Reshaping a minibinder against a PIN family toxin

We began with a helical minibinder of 82 residues that had no well-defined way of sitting on its target. That target was a putative PIN family toxin component of a toxin-antitoxin system from Candidatus Amesbacteria.

The target sequence: MARVAIDSNVFVSALLFGGKPSACLKLVYEQEIIGITSDPVISETLDVLAKKFKFAIGQLEETRKLIEKNFIKVYPSITLNVSRDPDDNRILETALAGKCEFIITGDTDLLTLKKFKSILILTPSDFLKPLTDTA

The starting binder: MSIEEAVDFMFELIEEFIELQGLKDLEELLEEYGGEGEIDNFVRVMLKNSPVFSGFSDDEKDEIYEAVIEEIKEYFEEELNQ

Computed backbone of the complex, before any changes:
């Protein structure tokens, strides 16, 4: 069963917009893949929802509980400096700590890497293509 | 806050979301993350969950929703008529 780290922008897109980001989260909820997260990734997701999209504290706590119920939380011990964006480094650290095969992100800087160590970096669309083809 | 002001604020939230994703406009958002139907979900989620809209009745929220969707349709019609 694939181990997958979900970037904060995909969490936000799934919760607010739906679409392919939401389909990726559905695979985690249905236990088709193993979702891996960390406190920094959760905090970034909640910060965006609160500060840019004005979510109330109750909705933020519901979101936190939903993520923590369905995802395995890891505690990275290594600090990376691969990207100038600290949030990109947090998802890389999370994926390493979780021994993930995939990172699902919409961030073009991360996608330009294509791979970090043995971890493939994909959009939600690219991740879903093999699953939707059922081939 | 009036219905008209709520519609304007909803478009501010849409613009914030587009900018957060590093995208240029609504068309890119829909291509990257979903189709036209997915903007419906965004609007409904914001109307339900954001305290900005909590003071509106269900009928008023429906009115805000319809106004936002209509304006998006007009935007796409203008782009097609270029």
């Amino acid at each position: 069963m694939a181990r997958v780290a979900i970037d904060s922008n995909v969490f936000v897109s799934a919760l607010l917009f739906g679409g392919k980001p939401s389909a990726c989260l559905k695979l985690v909820y249905e236990q088709e893949i193993i979702g891996i997260t960390s406190d920094p990734v959760i905090s970034e997701t909640l910060d965006v929802l609160a500060k840019k999209f004005k979510f109330a504290i109750g909705q933020l706590e519901e979101t936190r509980k939903l993520i923590e119920k369905n995802f395995i939380k890891v505690y990275p011990s290594i600090t990376l400096n691969v990207s100038r964006d600290p949030d990109d480094n947090r998802i890389l650290e999370t994926a390493l700590a979780g021994k993930c095969e995939f990172i699902i992100t919409g961030d073009t800087d991360l996608l330009t890497l294509k791979k970090f160590k043995s971890i493939l970096i994909l959009t939600p669309s690219d991740f879903l293509k093999p699953l939707t083809d059922t081939a | 806050m009036s219905i008209e002001e709520a519609v304007d604020f909803m478009f501010e939230l849409i613009e914030e979301f587009i900018e957060l994703q590093g995208l240029k406009d609504l068309e890119e958002l829909l291509e990257e993350y979903g189709g036209e139907g997915e903007i419906d979900n965004f609007v409904r989620v914001m109307l339900k969950n954001s305290p900005v809209f909590s003071g509106f009745s269900d009928d008023e929220k429906d009115e805000i929703y319809e106004a936002v969707i209509e304006e998006i349709k007009e935007y796409f019609e203008e782009e097609l008529n270029q």

Every structure and outcome here came from computer prediction, and none was measured at the bench. At each step, a script mutated the best design so far, which I will call the parent.

The first step was Y33I + N49H, in the binder's second and third helices. With no settled pose, neither Tyr33 nor Asn49 had identifiable partners. With these mutations in place, the binder was predicted to underperform the parent. It still could not be placed reliably, so there were no contacts to explain why.

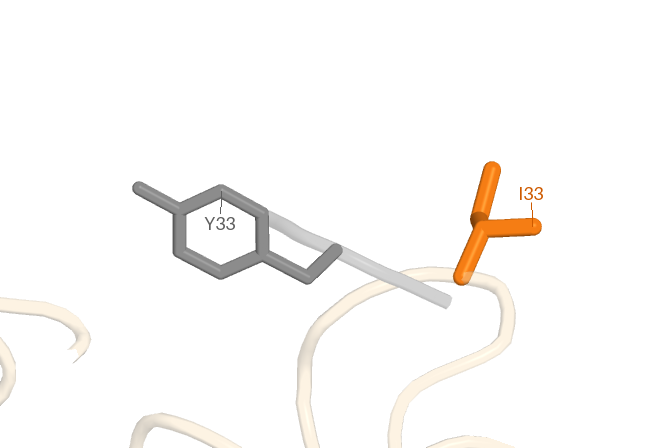
Y33I is shown with the old binder laid onto the new pose, the old side chain gray and the new one orange, while target residues, blue in close-ups, are too distant to be drawn. These views use one predicted model apiece and draw its polar contacts as dashes; only those that persist from model to model count as bonds in the text.

Next came F42W + N49L, both in the third helix, where the old residues again had no known contacts. Against the target, the pair made for a worse predicted binder. The pose remained uncertain, the cause was unclear, and the starting design stayed on.

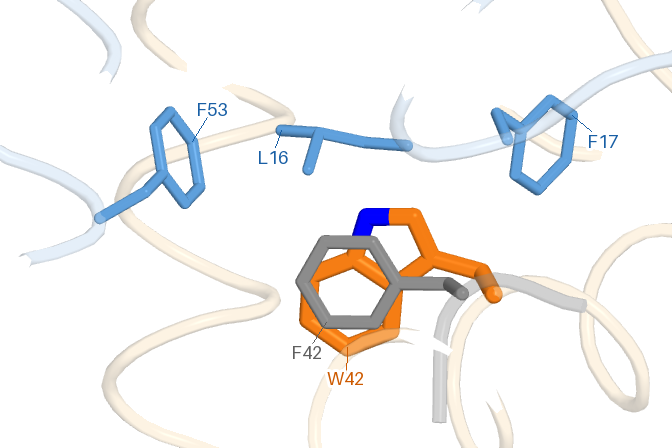
F42W is shown with target Leu16, Phe17 and Phe53.

Then L13F + L20Y put aromatic rings in place of two first-helix leucines, neither with an established partner. The predictions suggested that this might render the binder more potent than the parent, and it became the new parent. A defined pose emerged. Phe13 lay against target Phe53 and Lys54, and Tyr20 against target Asn9, Val12, Val48 and Lys52. The broad rings probably helped cover nonpolar surface, including the lysines' hydrocarbon stems, although the credit could not be divided between them.

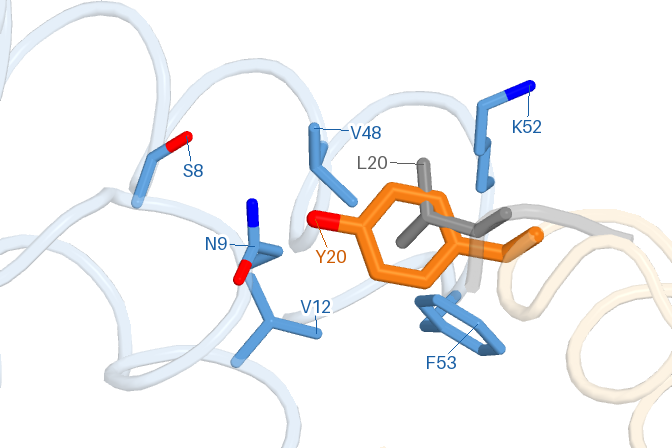
L20Y is shown with target Ser8, Asn9, Val12, Val48, Lys52 and Phe53.

E38M changed a loop glutamate that rested on target Phe17. With it in place, the binder roughly matched the parent in the modelling. Methionine reached target Gly18 and Gly19 as well, but that extra coverage apparently added little, and Glu38 stayed.

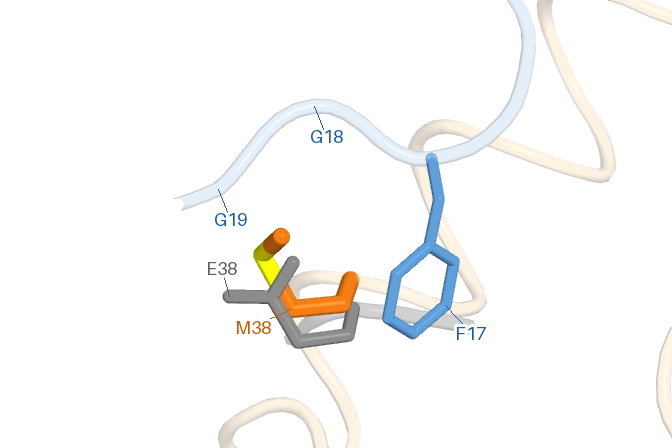
E38M is shown with target Phe17, Gly18 and Gly19.

N49F replaced the third-helix asparagine, which now sat against target Phe55 and Gln59. The mutation made for an essentially unchanged predicted binder and was set aside. The ring met the same partners, suggesting that bulk could be accommodated there but earned nothing.

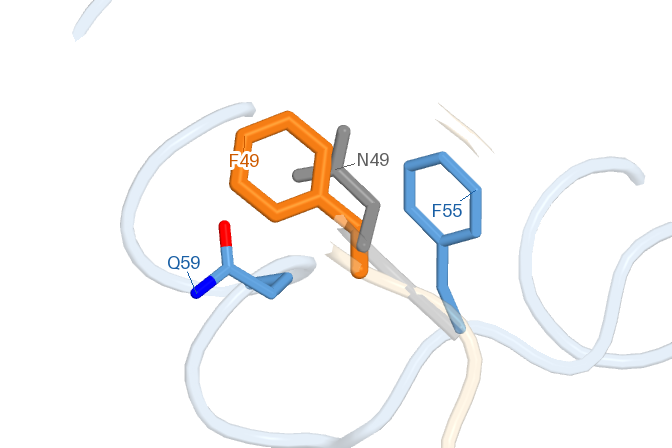
N49F is shown with target Phe55 and Gln59.

N49A trimmed that same asparagine, beside target Phe55 and Gln59, to an alanine. This was expected to make the binder more potent, and it was carried forward. Ala49 kept those partners and added a hydrogen bond between its backbone and that of target Ala56, while binder Ile39 came against target Phe17. Perhaps a small, helix-favoring residue let the main chains approach more closely.

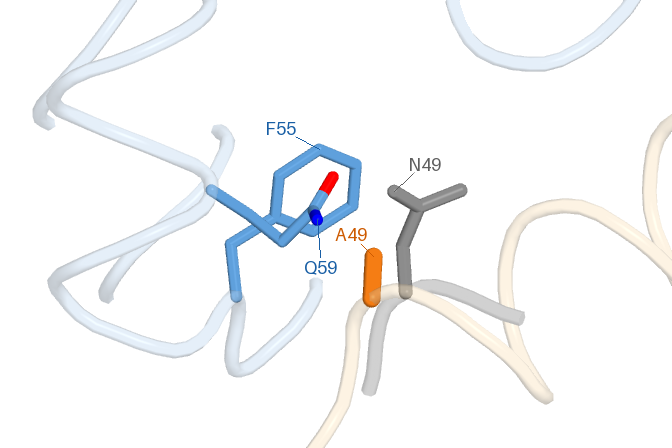
N49A is shown with target Phe55 and Gln59.

E16Q neutralized a first-helix glutamate that leaned on target Lys52 and Phe53 and formed a salt bridge with the lysine. With glutamine in place, the modelled binder performed about as well as the parent. The bridge vanished and the side chain only grazed those residues, so the charge pair seemed dispensable, as exposed ones often are. The parent kept Glu16.

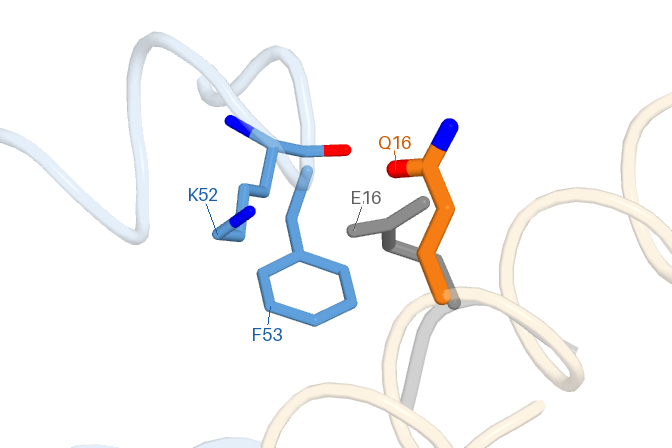
E16Q is shown with target Lys52 and Phe53.

K48H altered a third-helix lysine that just brushed target Gln59. Against the target, it made for much the same predicted binder and was not kept. Histidine found no lasting partner, as one might expect at the fringe of an interface.

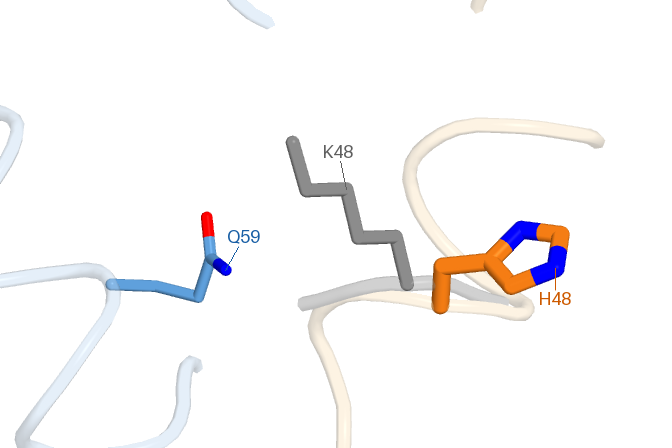
K48H is shown with target Gln59.

Q21M exchanged a first-helix glutamine that was hydrogen-bonded to target Ser13. The computed result left the binder about as potent as the parent. Methionine simply rested on the serine, and binder Ile39 lost touch with target Phe17. Packing may have substituted for the hydrogen bond, and Gln21 remained.

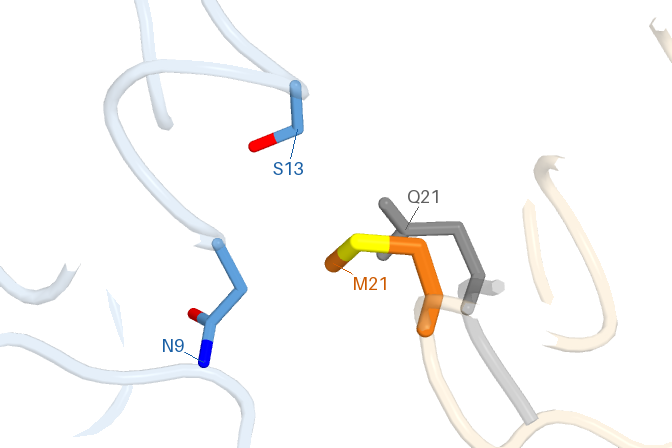
Q21M is shown with target Asn9 and Ser13.

F42K + A49M changed two third-helix residues. Phe42 had nestled among target Leu16, Phe17 and Phe53, with a main-chain hydrogen bond to Leu16. Ala49 had its contacts with target Phe55 and Gln59 and its bond to Ala56. With both mutations in place, the binder was predicted to fall far short of the parent, and they were dropped. The defined pose disappeared. Putting a charge into a hydrophobic cluster was a plausible cause, though the methionine could have contributed.

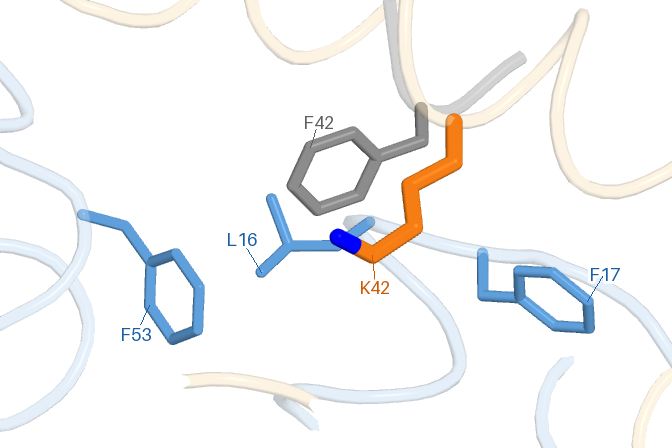
F42K is shown with target Leu16, Phe17 and Phe53.

S50W replaced a serine in the loop after the third helix, where it hydrogen-bonded to the backbone of target Lys54. This made for a far worse predicted binder and was discarded. Here too, the binder could no longer be placed reliably. Tryptophan lacks the serine hydroxyl, and was probably too large for a spot so close to the target's main chain.

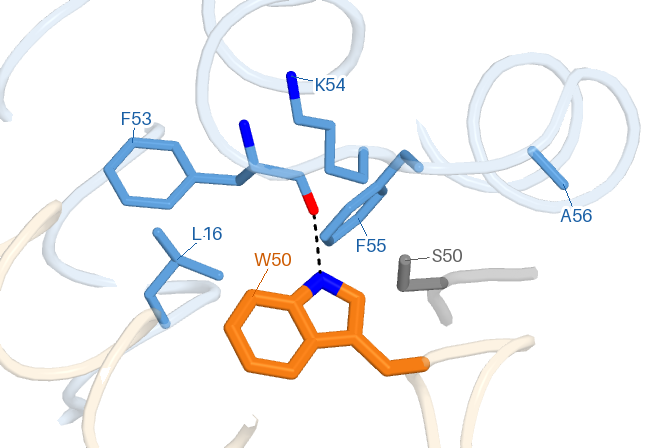
S50W is shown with target Leu16, Phe53, Lys54, Phe55 and Ala56.

E38N + M46I changed the loop glutamate on target Phe17 and a third-helix methionine on target Phe53. The pair was expected to render the binder more potent, and it gave us a new parent. Asn38 made a main-chain hydrogen bond with target Phe17, Ile46 stayed on Phe53, and binder Ser50 came to rest on target Lys54. Asparagine may have suited the loop's shape, or the less flexible isoleucine may have firmed up the packing, but neither was tried alone.

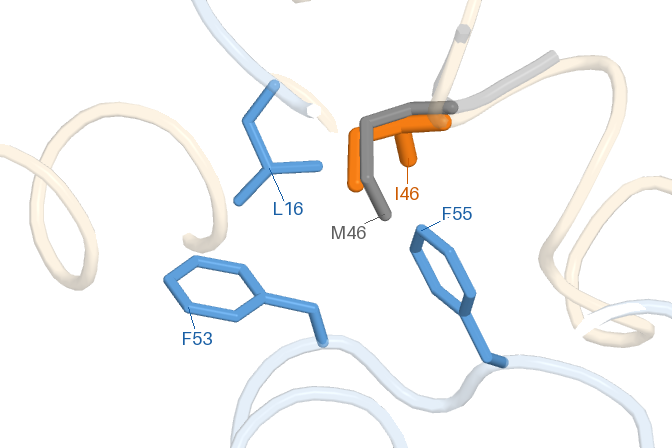
M46I is shown with target Leu16, Phe53 and Phe55.

L29F + A49Y enlarged the second-helix leucine on target Phe17 and the alanine beside target Phe55, Gln59 and Ala56. With these in place, the modelled binder underperformed the parent by a wide margin, and the parent stood. Both rings kept the old packing partners, and binder Asn41 and Val45 gained contacts with target Phe17 and Leu16, respectively. But the bond to target Ala56 was gone, and binder Ser50 and Pro51 let go of target Lys54 and Ala56. Losing that loop's grip likely outweighed the gains. Since phenylalanine had been tolerated at position 49 in an earlier parent, I would not blame size there alone.

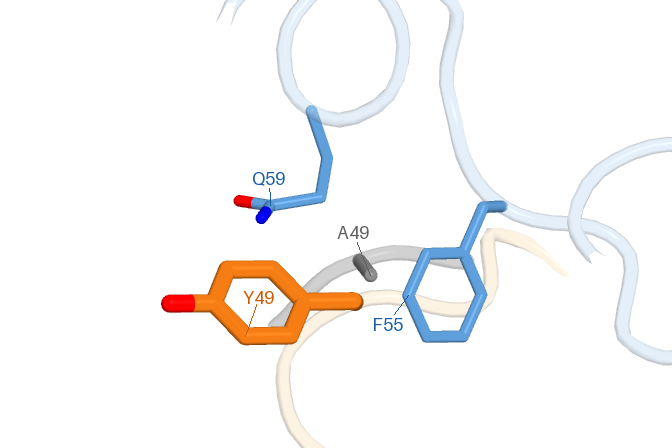
A49Y is shown with target Phe55 and Gln59.

N41D changed a third-helix asparagine that hydrogen-bonded to the backbone of target Leu16. It made for a worse predicted binder and was left behind. Aspartate only skimmed target Leu16 and Phe17. The likely reason was that an amide can donate a hydrogen bond to a backbone carbonyl, whereas a carboxylate cannot.

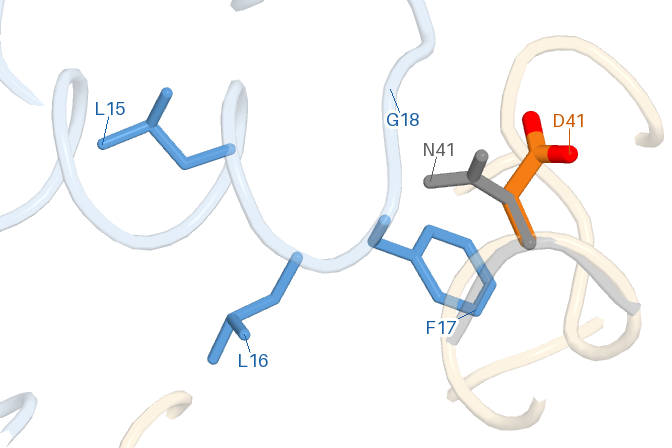
N41D is shown with target Leu15, Leu16, Phe17 and Gly18.

P51S replaced the loop proline lying against target Ala56. The predictions suggested a more potent binder than the parent, and the mutation was adopted. Ser51 stayed on Ala56 and bonded to the backbone of target Lys54 through both its main chain and its side chain. Binder Ser50 gave up its packing on Lys54 but gained a bond to the backbone of target Phe53, and binder Val52 settled onto Lys54. Serine offers a backbone NH and a hydroxyl, both missing from proline, which probably helped the two loops pair.

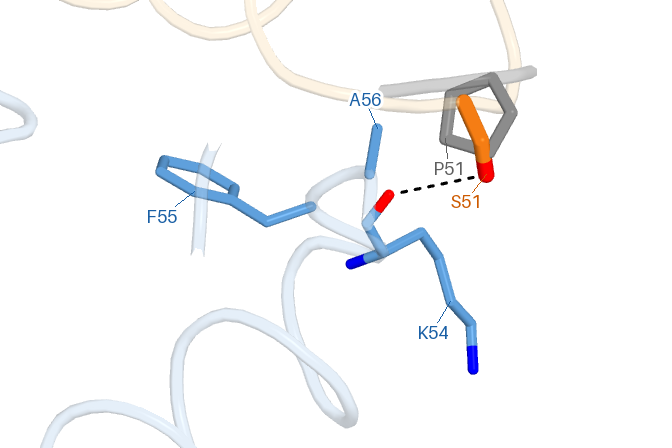
P51S is shown with target Lys54, Phe55 and Ala56.

F13L + F17L shrank two first-helix rings. Binder Phe13 had covered target Phe53 and Lys54, and binder Phe17 had covered target Ser13, Leu16, Phe17 and Phe53. With the leucines in place, the binder was predicted to underperform the parent, and they were not kept. Leu13 made only glancing contact, and Leu17 held just the two target phenylalanines. Binder Glu16 also lost its packing on target Lys52, and Ser50 its bond to target Phe53. The smaller side chains presumably underfilled the interface, though their effects could not be separated.

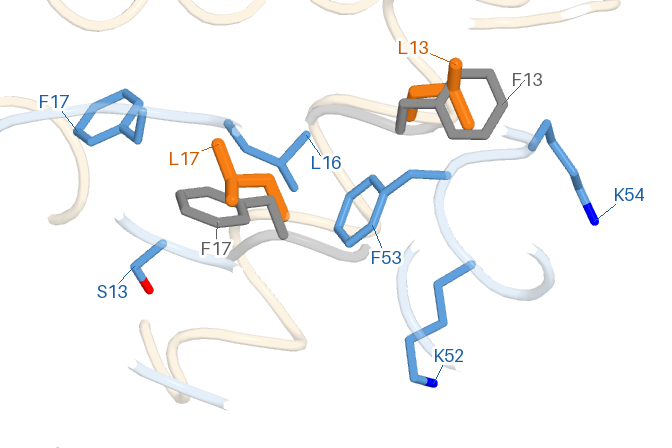
F17L and F13L are shown with target Ser13, Leu16, Phe17, Lys52, Phe53 and Lys54.

The best design overall therefore carried L13F + L20Y + E38N + M46I + N49A + P51S. It had a well-defined modelled interface and was predicted to bind far better than the start.

Its sequence: MSIEEAVDFMFEFIEEFIEYQGLKDLEELLEEYGGEGNIDNFVRVILKASSVFSGFSDDEKDEIYEAVIEEIKEYFEEELNQ

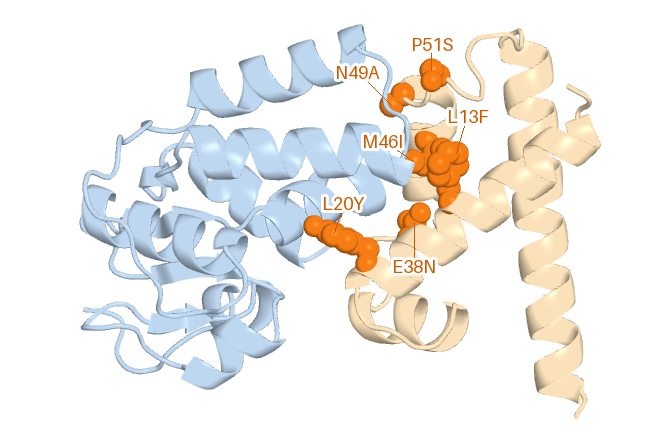
The whole final complex is shown with the target pale blue, the binder pale orange and the side chains that differ from the start as orange spheres.

So what did this target want? The predictions favored hydrophobic cover over target Leu16, Phe17 and Phe53, supplied by aromatic rings at binder positions 13, 17 and 42, with Leu29, Tyr33, Ile39, Val45 and Ile46 around them. They also favored Tyr20 reaching toward target Val12 and Val48. Along the target's backbone from Phe53 to Ala56, they preferred small residues placed for hydrogen bonding: binder Ala49, Ser50 and Ser51. Asparagine was preferred at binder position 41, although its bond, like that of Asn38, was not a feature of the final interface. Binder positions 16, 21 and 48 tolerated the substitutions tried. The predictions argued against bulk at binder position 50 and an acid at 41, and, less directly because those mutations came in pairs, against a charge at 42 or shrinking the first-helix rings.